# Nanobody design against an Enterococcus bacteriocin immunity protein

The target is a bacteriocin immunity protein from *Enterococcus*.

Target sequence: MEDKKEKLFDLIANAYNSKSYNNVEVKEGFLQDAKKIREDKPYPEIIISVYKHLSKLKAEERININEIKYLMEFIKEDYTKLSAKELRKYDIGHGAMSMPYIF

Starting nanobody, numbered sequentially rather than by an antibody scheme: QVQLQESGGGSVQAGGSLTLSCAASGYTSSIEAIGWFRQAPGKENEGVAAIIVRFGDTTYADSVKGRFTISRDNAKDTVYLRMNSLKPEDTAIYYCASETRSYSTKGEFNYWGQGTQVTVSS

Predicted starting complex, target first:
Amino acid sequence: MEDKKEKLFDLIANAYNSKSYNNVEVKEGFLQDAKKIREDKPYPEIIISVYKHLSKLKAEERININEIKYLMEFIKEDYTKLSAKELRKYDIGHGAMSMPYIF
Amino acid sequence: QVQLQESGGGSVQAGGSLTLSCAASGYTSSIEAIGWFRQAPGKENEGVAAIIVRFGDTTYADSVKGRFTISRDNAKDTVYLRMNSLKPEDTAIYYCASETRSYSTKGEFNYWGQGTQVTVSS
């Protein structure tokens, strides 16, 4: 049975390699997210980190780029179900409460 | 299944250079990472360099940083190890290995080449 981390890795790789945008900071962030998966980090930690990187894209990039939309759609339900405790635990100096809602 | 074939080993004087090649064949679309490993006589197998194929991200053992470079030719399913400033302690059998997608969460290399000898004389 394929777990969510394996599918998430594929979606992150597609977002990283997308030719439809060129944001070095966000692509480096996606590389770090892929590394978290390879290190078998907790799933909540990974999707909070992915959300942070997605939030740094322009709104038009989130709306118009298929690879970004697919990644956002995949994490949406799981991210919106995170408890306040989980958000605080894995929001290391990033200010998850200050990030915009992107869904 | 993936097959790996190393080439480019040989003998060189200290300070010299060699480039190793690793040609991958078979189900190469499944490859997530390719790495170089080495084993000197009487020592444990050690990781030398690796590349995460889809990201192009490279890692190196501390003992080879700044001297060795791993690279990949996407069109040829070939990975290279450019070895500069070679030292006698780099003498080893060098192995290419691959990690397939289904093993990526564990970091285990599951297909191995036969090895190529590198000998660095002082």

All structures and effects of mutations described here are computational predictions, not measurements.

## CDR1 and CDR2 at the target's helices

For the R54→T variant, in the binder's CDR2, the predicted strength of binding shrinks sharply. The arginine lies against target F9 and A13, forms a salt bridge with D10 and makes a backbone hydrogen bond to N17. Threonine has neither its reach nor its charge, but the variant cannot be placed reliably, so its contacts are unknown.

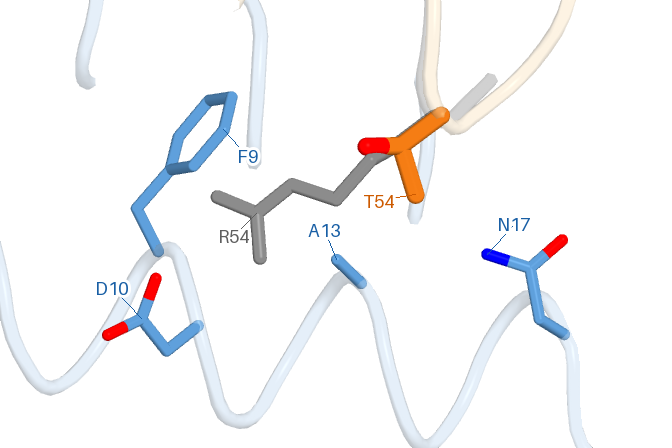
R54→T laid onto the earlier pose, with the old side chain in gray, the new one in orange and target F9, D10, A13 and N17 in blue. These views use one predicted model apiece and draw its polar contacts as dashes; only those that persist from model to model count as bonds in the text.

The CDR1 mutation A33→Q is predicted to leave binding about as it is. Both side chains only graze target R38. Binder Y103 gains a hydrogen bond to target D40 and binder K106 meets R38, without evident benefit, and the starting design remains the baseline.

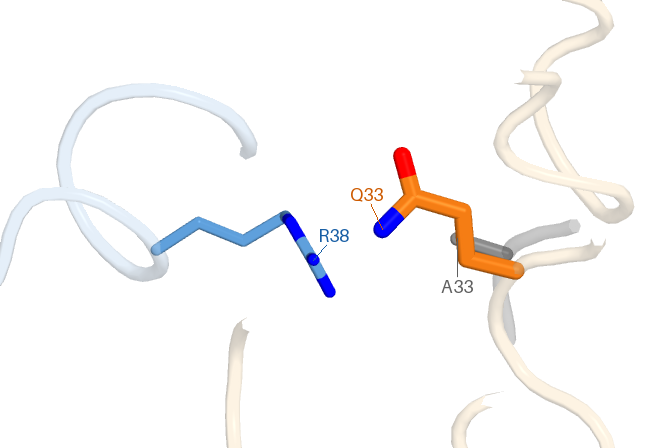
A33→Q beside target R38.

According to the prediction, E32→F in CDR1 makes the binder much worse at holding the target. The ring keeps glutamate's contact with target F9 and also reaches R38, while binder I52 loses its own contact with R38. The bulky ring may disturb the packing there, and new contacts from binder R54 and R101 do not compensate.

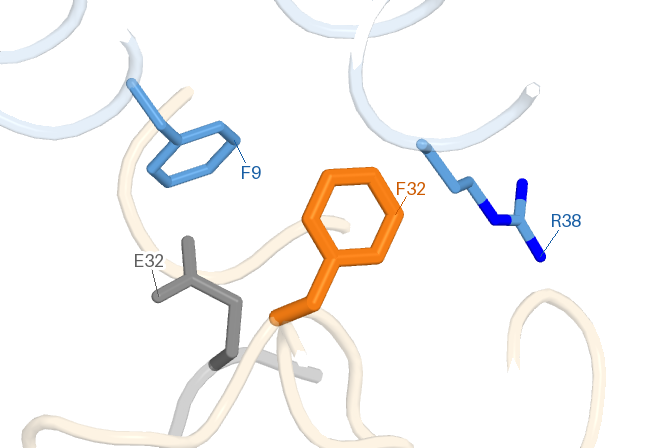
E32→F with target F9 and R38.

## Position 106 in CDR3

For the K106→R variant, predicted binding grows stronger. Lysine has no stable contact with the target, whereas arginine rests against D40, a target loop residue, and forms a salt bridge with it. Binder Y103 also gains contact with target K5. Since the charge is unchanged, the gain plausibly comes from arginine's reach and its flat guanidinium group, which pairs well with a carboxylate. This variant becomes the baseline.

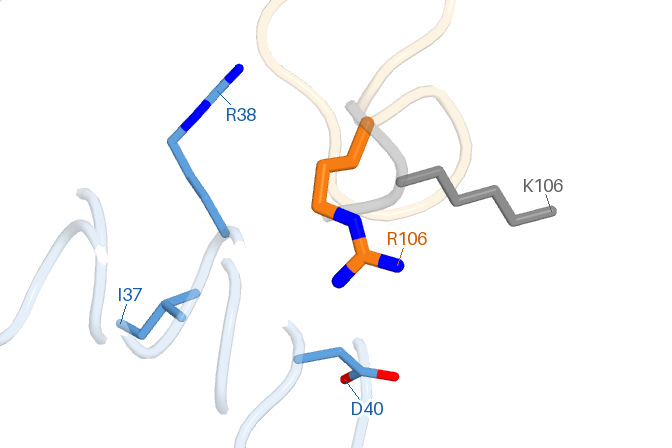
K106→R with target I37, R38 and D40.

The CDR3 mutation R106→T is predicted to weaken binding. The short, neutral threonine touches target E39 in place of D40, and binder Y103 loses contact with target E2. The missing salt bridge is a likely cause.

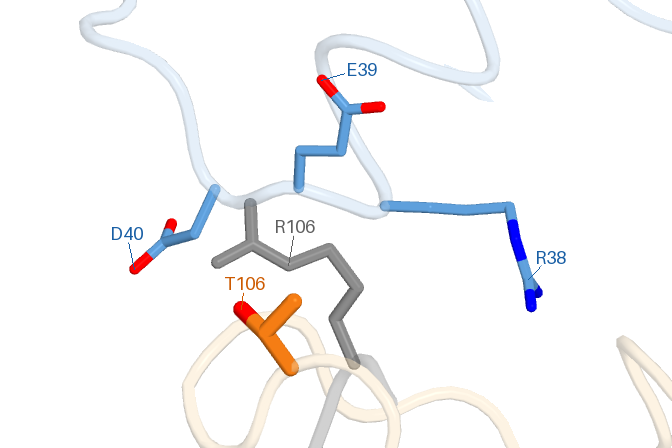
R106→T with target R38, E39 and D40, the old binder laid onto the new pose.

According to the prediction, R106→I also makes the binder worse at holding the target. Isoleucine lies against target R38 but cannot pair with D40, and binder F55 loses a backbone hydrogen bond to target Y16. Nonpolar contact seems a poor substitute for the charge pair, and the baseline keeps R106.

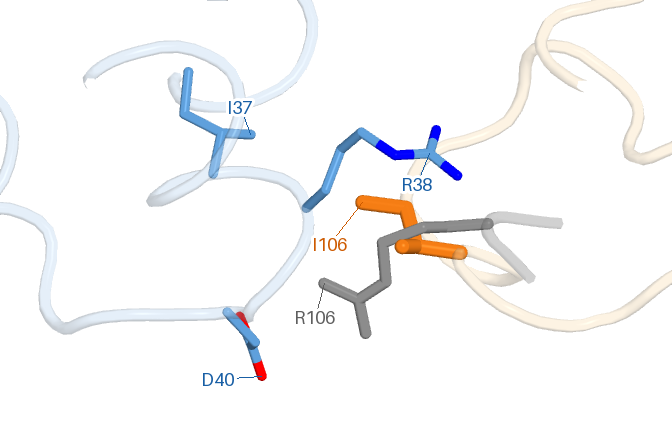
R106→I with target I37, R38 and D40.

## Packing around target R38 and F9

For the I52→L variant, in CDR2, the computed strength of binding grows. Both isomers rest against target R38, but with leucine present, binder R106 gains a hydrogen bond to the R38 backbone. Moving the branch point outward along the side chain may let the two binder residues fit better around R38. The baseline now carries both L52 and R106.

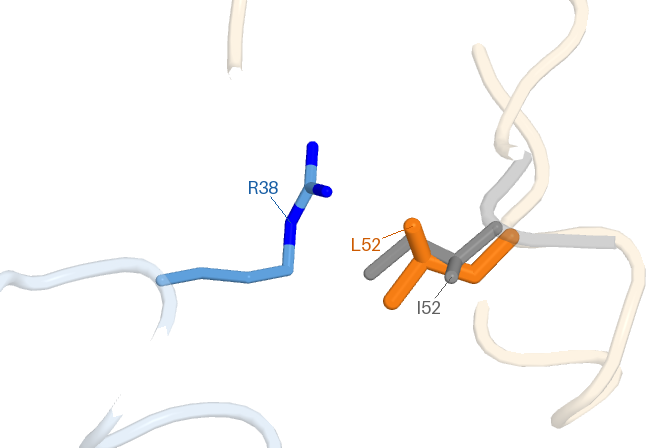
I52→L beside target R38.

The CDR2 mutation F55→L is predicted to weaken binding greatly. Phenylalanine covers a largely hydrophobic patch formed by the target's helical residues F9, I12, A13, Y16, L31 and A34. Leucine keeps most of these contacts but loses I12 and the backbone hydrogen bond to Y16, and binder D57 no longer touches target L31. The patch appears to need the size and shape of the ring as well as its hydrophobicity.

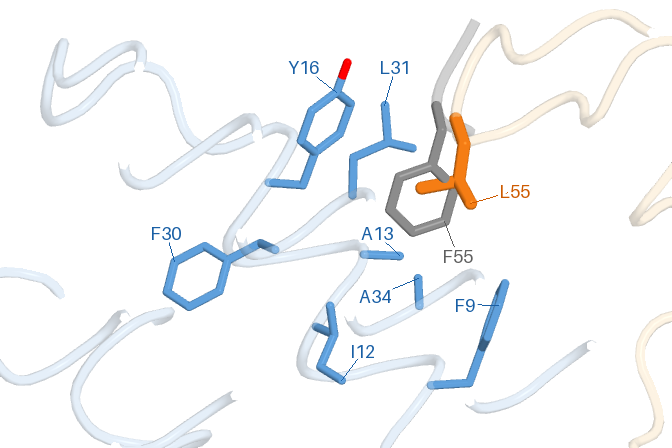
F55→L among target F9, I12, A13, Y16, F30, L31 and A34.

According to the prediction, E32→R leaves the binder less able to hold the target. Arginine still touches target F9, but binder R54 loses both F9 and its salt bridge with D10, gaining a hydrogen bond to N14. Binder Y103 also loses target E2. A second positive charge near F9 may displace R54, although the shared feature of both unfavorable replacements at 32 is that they are larger and not acidic.

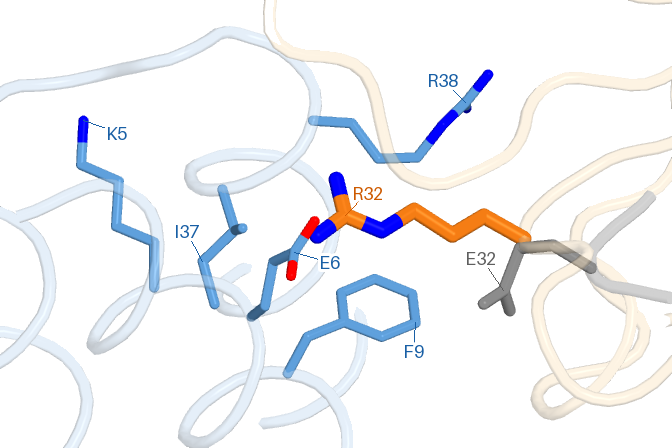
E32→R with target K5, E6, F9, I37 and R38.

## The CDR3 pair at 103 and 106

For the Y103→R variant, the predicted strength of binding shrinks. Tyrosine lies against target E2, K5 and I37 and hydrogen-bonds to D40, while arginine makes no lasting contact despite the nearby acidic residues. Binder R106 also loses its salt bridge with D40 and its bond to the R38 backbone, suggesting that the tyrosine helps position it.

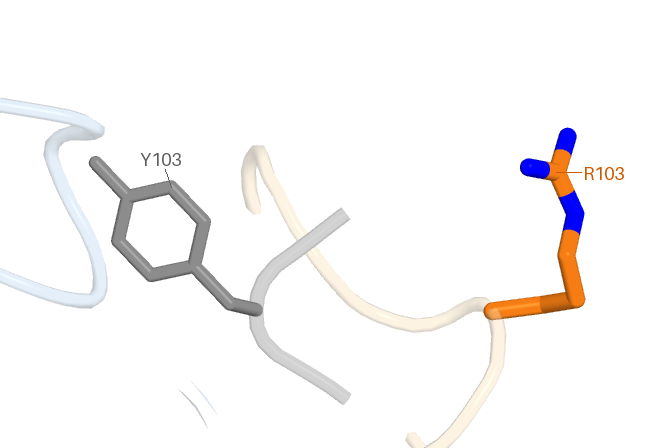
Y103→R, with the old binder laid onto the new pose and no target residue close enough to be drawn.

The CDR3 mutation Y103→V is likewise predicted to weaken binding. Valine exchanges all of tyrosine's contacts for packing and a backbone hydrogen bond with target E6. It is probably too small to span the same surface, and its side chain cannot hydrogen-bond to D40.

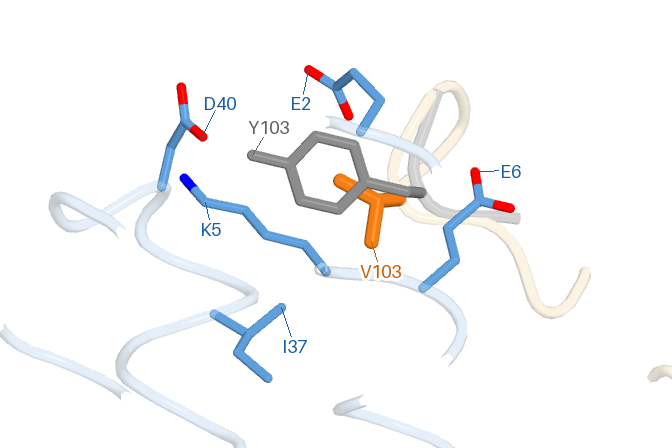
Y103→V with target E2, K5, E6, I37 and D40.

According to the prediction, R106→F makes the binder far worse at holding the target. The ring settles against target F9, I37 and R38, but gives up the D40 salt bridge and the hydrogen bond to the R38 backbone. As with isoleucine, hydrophobic contact does not appear to replace polar pairing.

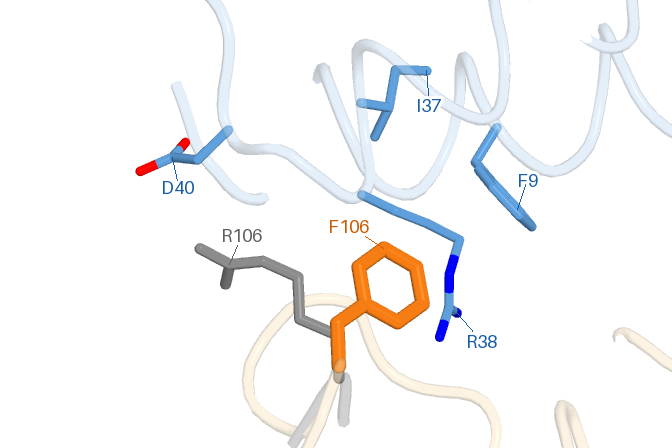
R106→F with target F9, I37, R38 and D40.

For the R106→K variant, which restores the original residue while keeping L52, predicted binding shrinks sharply. Lysine again finds no stable partner, and binder Y103 loses target K5, I37 and D40. A new salt bridge from binder R101 to target D10 does not offset this. Positive charge alone seems insufficient, and residues 103 and 106 appear to support each other.

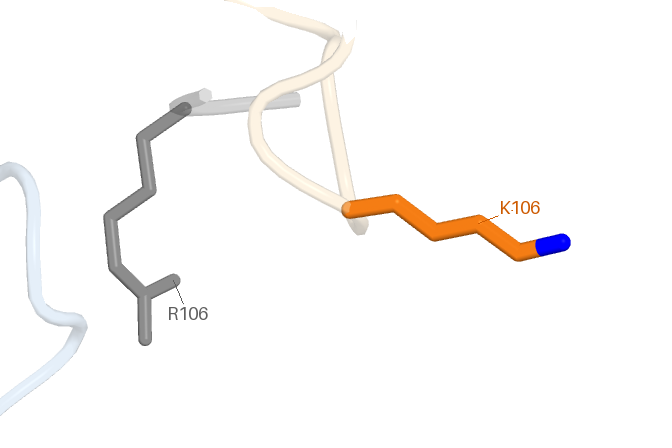
R106→K, with the old binder laid onto the new pose and no target residue near enough to show.

The CDR3 mutation Y103→K is expected to weaken binding. Lysine keeps contact with target E2 and forms a salt bridge with D3, but leaves K5, I37 and D40. Binder R106 loses its packing on D40 and its bond to the R38 backbone, so the new charge pair seems not to repay these losses.

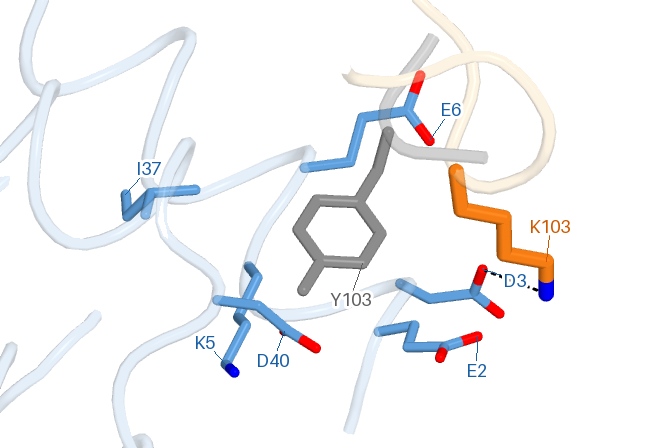
Y103→K with target E2, D3, K5, E6, I37 and D40.

## Polar groups in CDR2 and CDR3

According to the prediction, R54→N makes the binder much worse at holding the target. Asparagine retains the backbone hydrogen bond to target N17 but loses F9, A13 and the D10 salt bridge. Binder R101 takes over D10 and binder E32 pairs with R38, while Y103 and R106 lose some of their contacts. Together with the threonine result, this suggests that position 54 needs arginine's length, its charge or both.

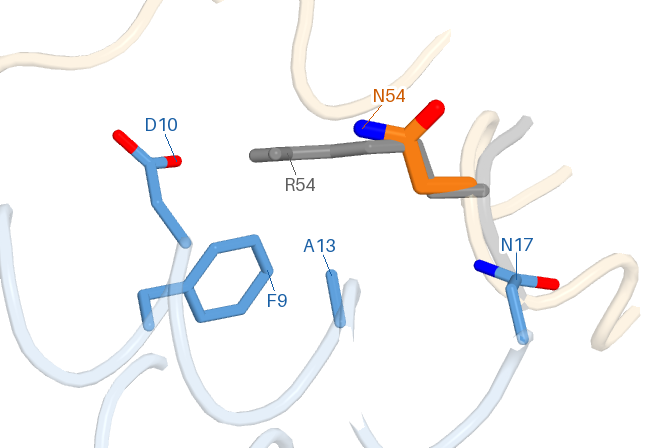
R54→N with target F9, D10, A13 and N17.

For the Y103→F variant, the computed strength of binding falls steeply. The ring still rests on target E2, K5 and I37 and adds E6, but without the hydroxyl, the hydrogen bond to D40 is gone. Binder R106 loses D40 too, so the hydroxyl may help organize this site. The contacts do not explain why this small change costs more than arginine, valine or lysine, which also lose that bond.

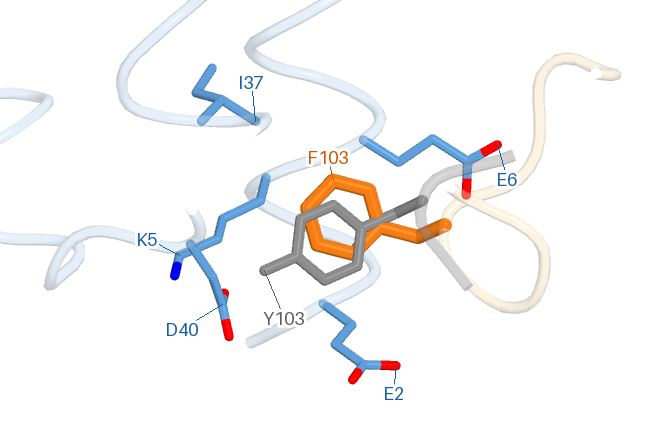
Y103→F with target E2, K5, E6, I37 and D40.

The CDR2 mutation D57→N is predicted to weaken binding greatly. Asparagine keeps the contact with target L31 but loses the salt bridge with K35, and a new hydrogen bond from binder R106 to the target's I37 backbone does not compensate. The two side chains are nearly the same shape, which points to the lost negative charge.

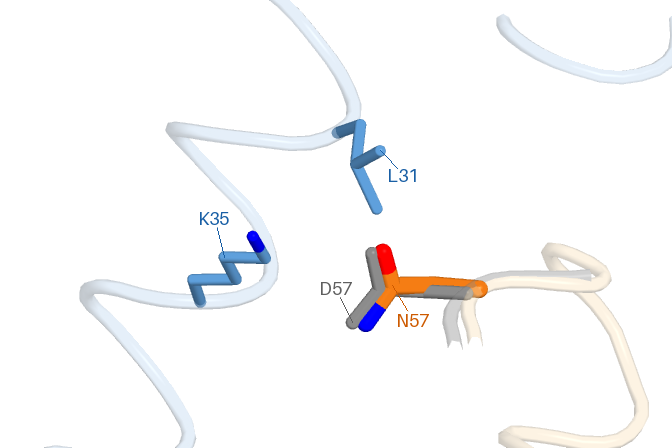
D57→N with target L31 and K35.

## What the target wants from a binder

The best design carries I52→L/K106→R. It is predicted to bind far better than the starting nanobody, with moderate confidence in the modelled interface.

Final sequence: QVQLQESGGGSVQAGGSLTLSCAASGYTSSIEAIGWFRQAPGKENEGVAAILVRFGDTTYADSVKGRFTISRDNAKDTVYLRMNSLKPEDTAIYYCASETRSYSTRGEFNYWGQGTQVTVSS

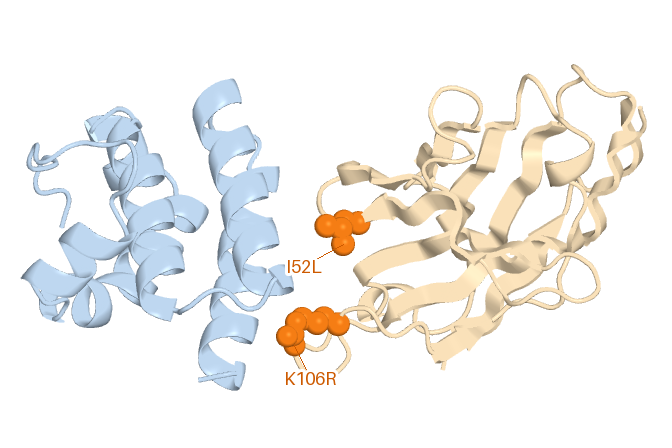
The final complex, with the target in pale blue, the binder in pale orange and the side chains at 52 and 106 as orange spheres.

In CDR2, the predictions favor phenylalanine at 55 to cover the target's hydrophobic helical patch, flanked by complementary charges: binder R54 for target D10 and binder D57 for target K35. Leucine is preferred to isoleucine at 52, against target R38. Binder E99 also forms a salt bridge with R38, although its contribution is untested.

In CDR3, they favor tyrosine at 103 and arginine at 106, which converge on target D40. The tyrosine supplies both ring packing and a hydrogen bond, and the arginine supplies a salt bridge and a bond to the R38 backbone. In CDR1, glutamate is the best residue tried at 32, while 33 tolerates glutamine without gain.

The predictions disfavor phenylalanine or arginine at 32, short neutral residues at 54, and nonpolar residues or threonine at 106. They also warn against assuming that conservative mutations are safe: F55→L, D57→N, Y103→F and R106→K each carry a large predicted cost.